Biochemist: How does a binder cover exposed oily side chains while satisfying the charged and hydrogen-bonding groups scattered among them? That is the problem this site on a DUF5340 domain-containing protein from Cyanobacteriota poses for a 94-residue minibinder.

The target is: MNPLPLPSHVHYELLLQLLERQTLPASDRNPLLRDQVRQLVVTLRKALAQQKQIEATCEQAQNQVDYRWSLNSDLITEIPRVLPRKPS

The starting binder is: SPNLTEEQFRRLLREEFVAIAKAFVQARKFGLSRDIIRELAIKALRDMAKFFKNYGVELDEEILSIGLKYVEKAVMEGLSPEKALEEFYREITQ

Backbone model:
Amino acid sequence: MNPLPLPSHVHYELLLQLLERQTLPASDRNPLLRDQVRQLVVTLRKALAQQKQIEATCEQAQNQVDYRWSLNSDLITEIPRVLPRKPS
Amino acid sequence: SPNLTEEQFRRLLREEFVAIAKAFVQARKFGLSRDIIRELAIKALRDMAKFFKNYGVELDEEILSIGLKYVEKAVMEGLSPEKALEEFYREITQ
Repeated sequence: MNPLPLPSHVHYELLLQLLERQTLPASDRNPLLRDQVRQLVVTLRKALAQQKQIEATCEQAQNQVDYRWSLNSDLITEIPRVLPRKPS
Repeated sequence: SPNLTEEQFRRLLREEFVAIAKAFVQARKFGLSRDIIRELAIKALRDMAKFFKNYGVELDEEILSIGLKYVEKAVMEGLSPEKALEEFYREITQ
């Protein structure tokens, strides 16, 4: 079974770091905006938790996860799975 | 033995590493500190290592520390992400 492509956890962490360290303090003097930013942070944390649940399902089904940083999925799907020759 | 040819490894590494370096160059431009960038960059490189492990390629912590060095050069010293990849690849395949 082909590995399931998922974002790296660091994608979520980078977004959370930017929101918590930059956006939230910048919104501090506008209560409505601050609350909206807090809600976005909560939503992202919930999304990461949902991804971790997907990963747990993959582990139970013995389906591997490919953590992906690139957006060029065409390269992955077109590379044949062959045993490589030994490096020399 | 890896499940990838050397050409397949090079192409995949280019795509994954350049994306990581570009992301952290952008994170620095948005004002994230050097310490946070270093902490997150090693985590991203470890996720890249897990990706390659699925294809039979092991990138150990020594190799990843070399990768971190070149991500930091892109972030701190203005080395382009593509050039950072070239130097990383050269250093780990010598």

Structural biologist: Every structure and binding effect we discuss is computed, not measured. The binder's first helix lies along target W69, L75 and L14, and its second runs past target E13, S8 and D66. Each trial edits the template, meaning the best design so far.

Biochemist: What happens in the first trial, Q8→I + E16→L + F24→W + L40→I?

Structural biologist: Binder Q8 touches target I79, E16 hydrogen-bonds to the backbone of target W69 and S70, and F24 and L40 share target L14. Predicted affinity falls. The variant has no reliable placement, and I can't single out a cause.

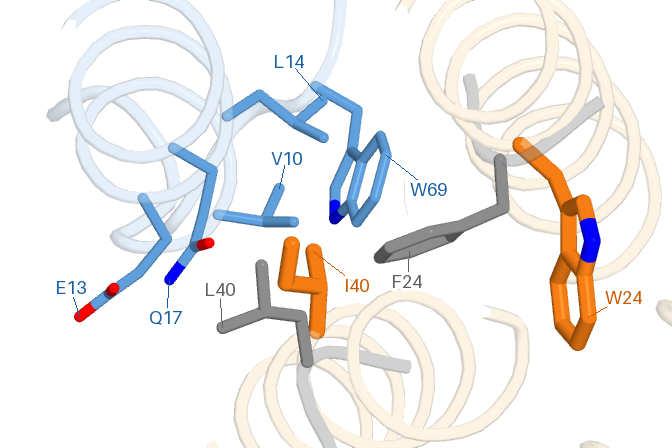
L40→I and F24→W near target V10, E13 and L14, with old side chains gray, new ones orange and target residues blue. Here and below, any dashes link polar atoms that lie close in one sampled model; the text counts only contacts that most of the models share.

Biochemist: And E16→A alone?

Structural biologist: Besides bonding to that backbone, the glutamate rests against target W69. The edit is predicted to be deleterious, leaving the binding arrangement uncertain. Alanine's methyl cannot accept hydrogen bonds, so a polar anchor is probably lost.

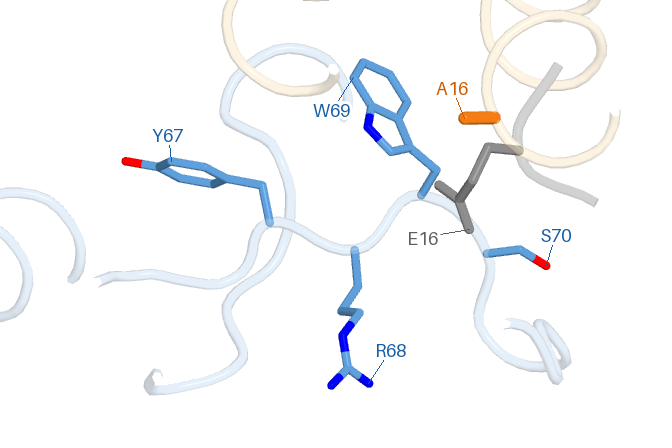
E16→A beside target R68, W69 and S70.

Biochemist: What about R11→E + I20→V + A23→G + F51→L?

Structural biologist: Binder R11 meets target L75, I20 and A23 meet target W69, and F51 covers target D66, R68 and I76. The set is predicted to be neutral and is not kept. E11 and V20 retain their partners, G23 only grazes W69, and L51 keeps just D66. These positions apparently tolerate some trimming.

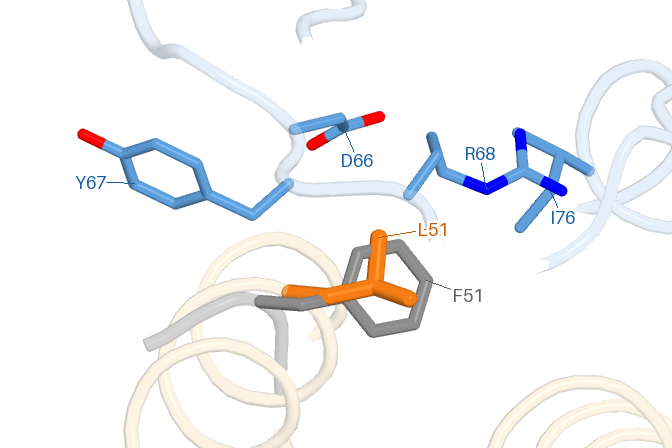
F51→L near target D66, R68 and I76.

Biochemist: How does A23→M + F24→L + F30→I + F51→M fare?

Structural biologist: The original residues touch target W69, L14, L18 and the D66 region, respectively. Here predicted affinity falls, and no dependable complex emerges. Removing three aromatic rings may cost too much packing, though this trial cannot apportion the loss.

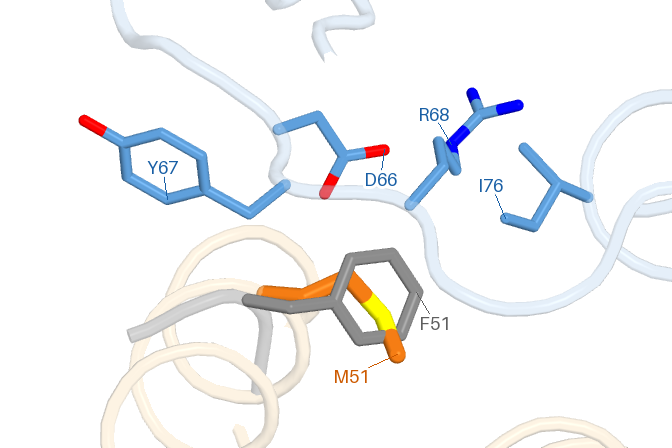
F51→M near target D66, Y67, R68 and I76.

Biochemist: And P2→A + L12→F + F24→L + D47→K?

Structural biologist: Binder P2 has no lasting contact, L12 sits against target L75, I76 and I79, F24 meets target L14, and D47 hydrogen-bonds to target S8. Predicted affinity falls sharply. Without a trustworthy structure, I can only suggest causes, such as crowding at position 12, the lost ring at 24 or charge reversal at 47.

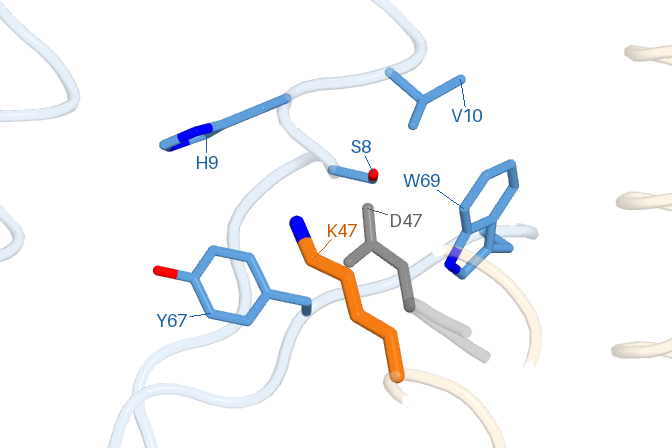
D47→K beside target S8, V10 and Y67.

Biochemist: What does F51→N do by itself?

Structural biologist: It removes the second helix's ring from target D66, R68 and I76. Predicted affinity holds about level, so the template stays. Asparagine touches target D66 and Y67 and hydrogen-bonds to the Y67 backbone, perhaps offsetting the lost hydrophobic contact.

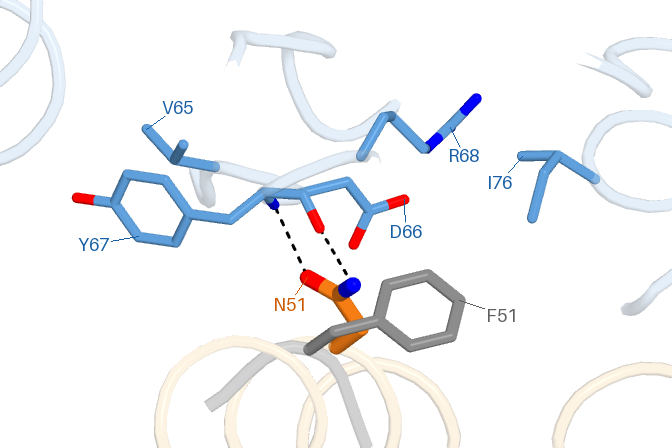
F51→N beside target D66, Y67 and I76.

Biochemist: What about E16→M?

Structural biologist: This replaces the glutamate bonded to the target's W69 and S70 loop. It is predicted to be deleterious, with no clear docking arrangement. Methionine offers similar length without a carboxylate, so, taken with alanine, it suggests that hydrogen bonding matters more than filling space.

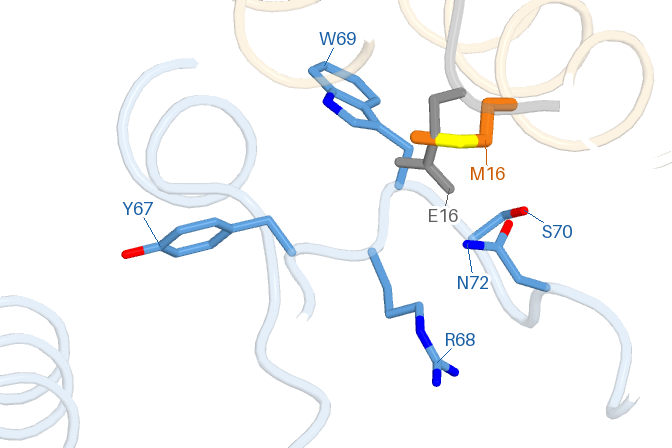
E16→M near target W69, S70 and N72.

Biochemist: And L4→A + Q8→E + L40→G + A44→L?

Structural biologist: Binder L4 has no regular partner, Q8 touches target I79, L40 meets target E13 and L14, and A44 faces target V10 and W69. The combination is predicted to be deleterious, and its contacts are unresolved. Glycine might destabilize the second helix, or leucine might overfill alanine's space.

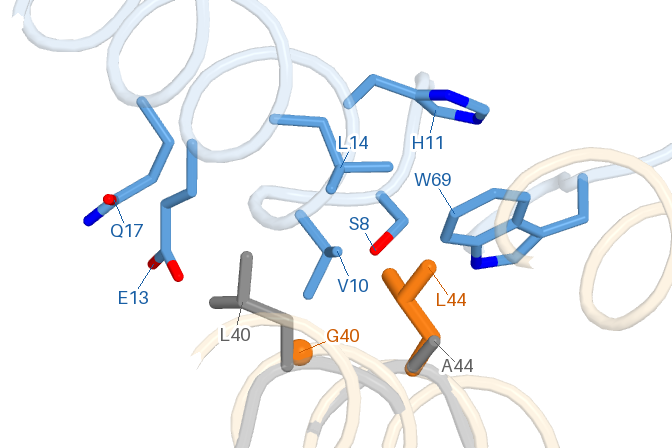
A44→L and L40→G, with the variant overlaid on the template's pose, near target V10, E13, L14 and W69.

Biochemist: What comes of Q26→W?

Structural biologist: This first-helix glutamine makes no persistent target contact. Predicted affinity rises, and W26 joins the template. The indole reaches target L18, probably burying hydrophobic surface that glutamine leaves open.

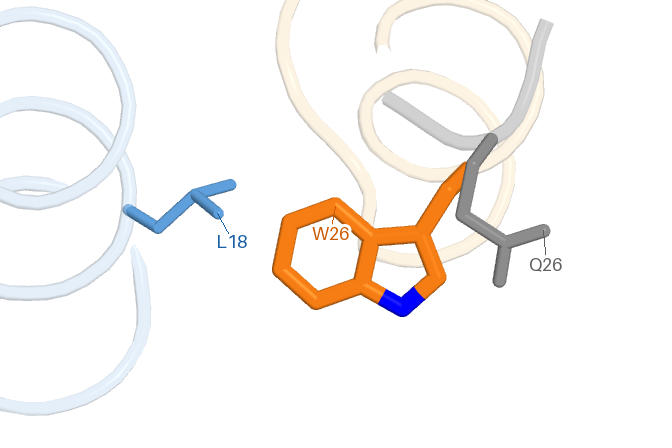
Q26→W beside target L18.

Biochemist: On that template, what does F24→L do?

Structural biologist: The phenylalanine leans on target L14. Replacing it is predicted to be deleterious. Leucine finds no stable partner, and other contacts slip, including binder A44 with target V10 and binder E16's salt bridge to target R68. The ring's reach and shape seem to help seat the binder, which may partly explain the earlier losses involving this edit.

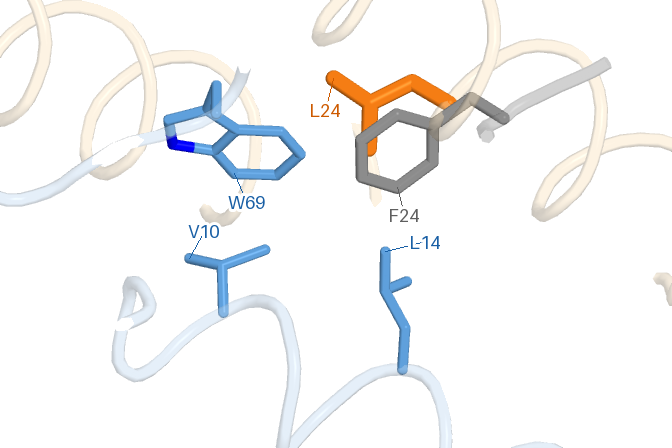
F24→L near target V10, L14 and W69.

Biochemist: And F30→I?

Structural biologist: In this template, binder F30 touches target L18 and Q22. The edit is predicted to be neutral, and F30 stays. Isoleucine still covers L18 while its backbone hydrogen-bonds to Q22, so an aliphatic side chain appears sufficient here.

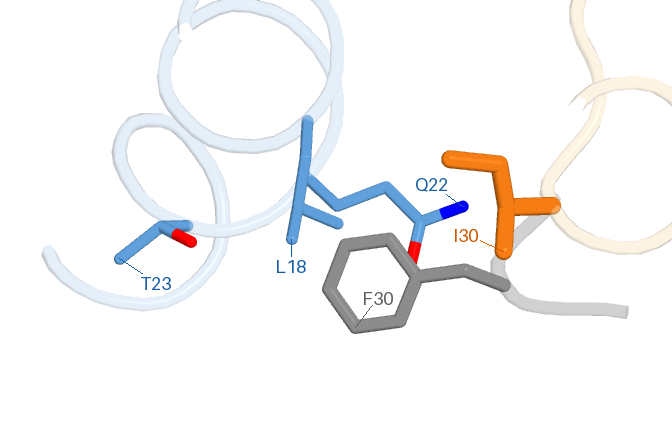
F30→I beside target L18 and Q22.

Biochemist: How about A23→W?

Structural biologist: The alanine touches only target W69. Predicted affinity rises greatly, and W23 enters the template. Tryptophan spans target H11, L14 and W69, and binder F24 gains contact with target V10. The broad ring likely fills a gap between the target's helix and loop. Alanine would fill little of it, consistent with glycine being tolerated earlier.

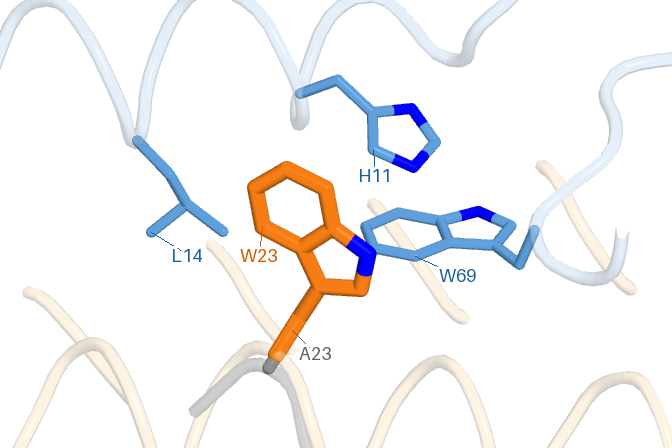
A23→W among target H11, L14 and W69.

Biochemist: What follows from R11→Y + A19→S + F24→Q + K43→L?

Structural biologist: Binder R11 touches target L75, A19 meets target W69, F24 covers target V10 and L14, and K43 forms a salt bridge with target E13. The set is predicted to be strongly deleterious. Y11 hydrogen-bonds to target N72 and S19 to the W69 backbone, but Q24 scarcely reaches its neighbors and L43 cannot pair with E13. The lost packing and charge pairing probably outweigh the new bonds.

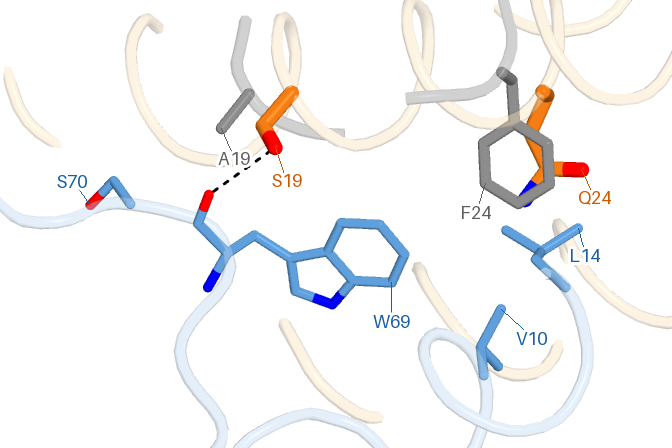
F24→Q and A19→S near target V10, L14, W69 and S70.

Biochemist: And W23→T + W26→Q + L40→I + F51→M?

Structural biologist: The tryptophans cover target H11, L14, W69 and L18, while L40 meets target E13 and L14, and F51 meets target D66 and I76. Predicted affinity falls steeply, with no convincing bound structure. Losing the tryptophans is the likeliest cause, since each helps when introduced alone.

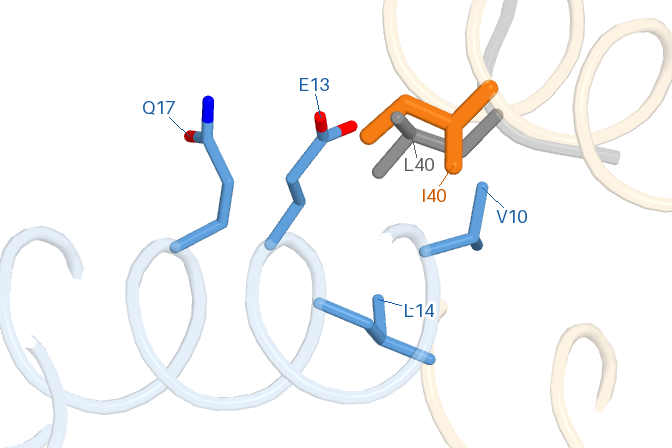
L40→I near target E13, L14 and Q17.

Biochemist: What does E16→M do with both tryptophans present?

Structural biologist: The template's glutamate still bonds to the backbone of target W69 and S70. This time the predicted fall in affinity is large. Methionine merely brushes target W69 and N72, while binder A19 loses target W69 and binder Y55 loses target I76. Extra packing elsewhere apparently cannot replace this anchor.

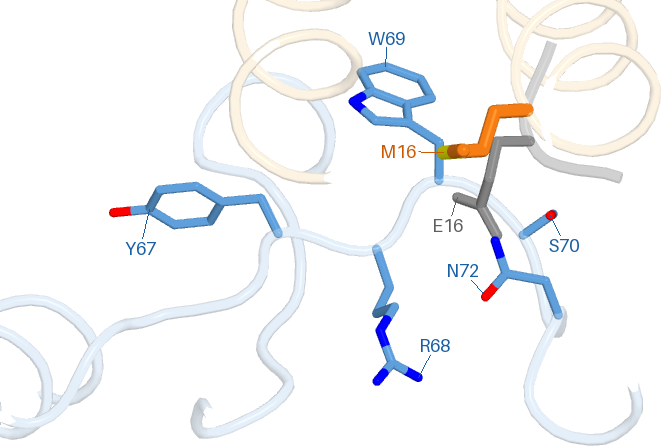
E16→M beside target R68, W69, S70 and N72.

Biochemist: What about E15→Q + A19→S + K29→R + F51→M?

Structural biologist: Binder E15 hydrogen-bonds to target S70, A19 touches target W69, K29 has no consistent partner, and F51 meets target D66 and I76. Together the edits are predicted to be beneficial, and all are kept. Q15 rests on S70 and bonds to the target's N72 backbone, and S19 bonds to the W69 backbone. R29 remains unengaged, and M51 touches only D66. Better hydrogen bonding to the loop is a plausible reason, but no edit is isolated, and S19 also appears in a losing set.

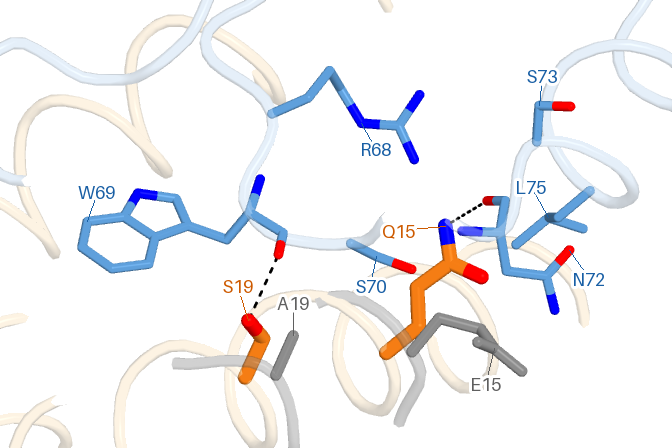
E15→Q and A19→S beside target W69, S70 and N72.

Biochemist: Which design is best overall?

Structural biologist: That one, carrying E15→Q + A19→S + A23→W + Q26→W + K29→R + F51→M, with predicted affinity far above the start.

Its sequence is: SPNLTEEQFRRLLRQEFVSIAKWFVWARRFGLSRDIIRELAIKALRDMAKMFKNYGVELDEEILSIGLKYVEKAVMEGLSPEKALEEFYREITQ

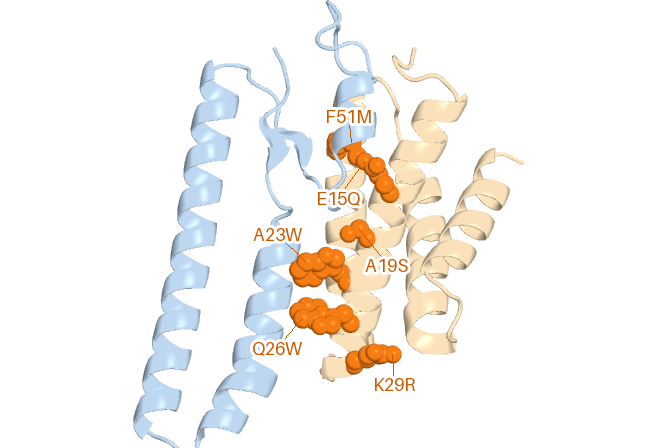
The whole final complex, with the target pale blue, the binder pale orange and side chains that differ from the start as orange spheres.

Biochemist: So what does this target want from a binder?

Structural biologist: The predictions favor a polar anchor beside broad aromatic packing. Binder position 16 calls for glutamate, bonding to the backbone of target W69 and S70. Tryptophan at 23 bridges target H11, L14 and W69, phenylalanine at 24 reaches target L14, and tryptophan at 26 covers target L18.

Less certainly, because the evidence comes from combined edits, they favor Q15 and S19 along the target loop, a small residue at 44, and keeping binder K43 and D47 paired with target E13 and S8. Binder position 30 accepts isoleucine, and 51 accepts even a polar residue. Avoid nonpolar replacements at 16, giving up the ring at 24, or stripping out the tryptophans.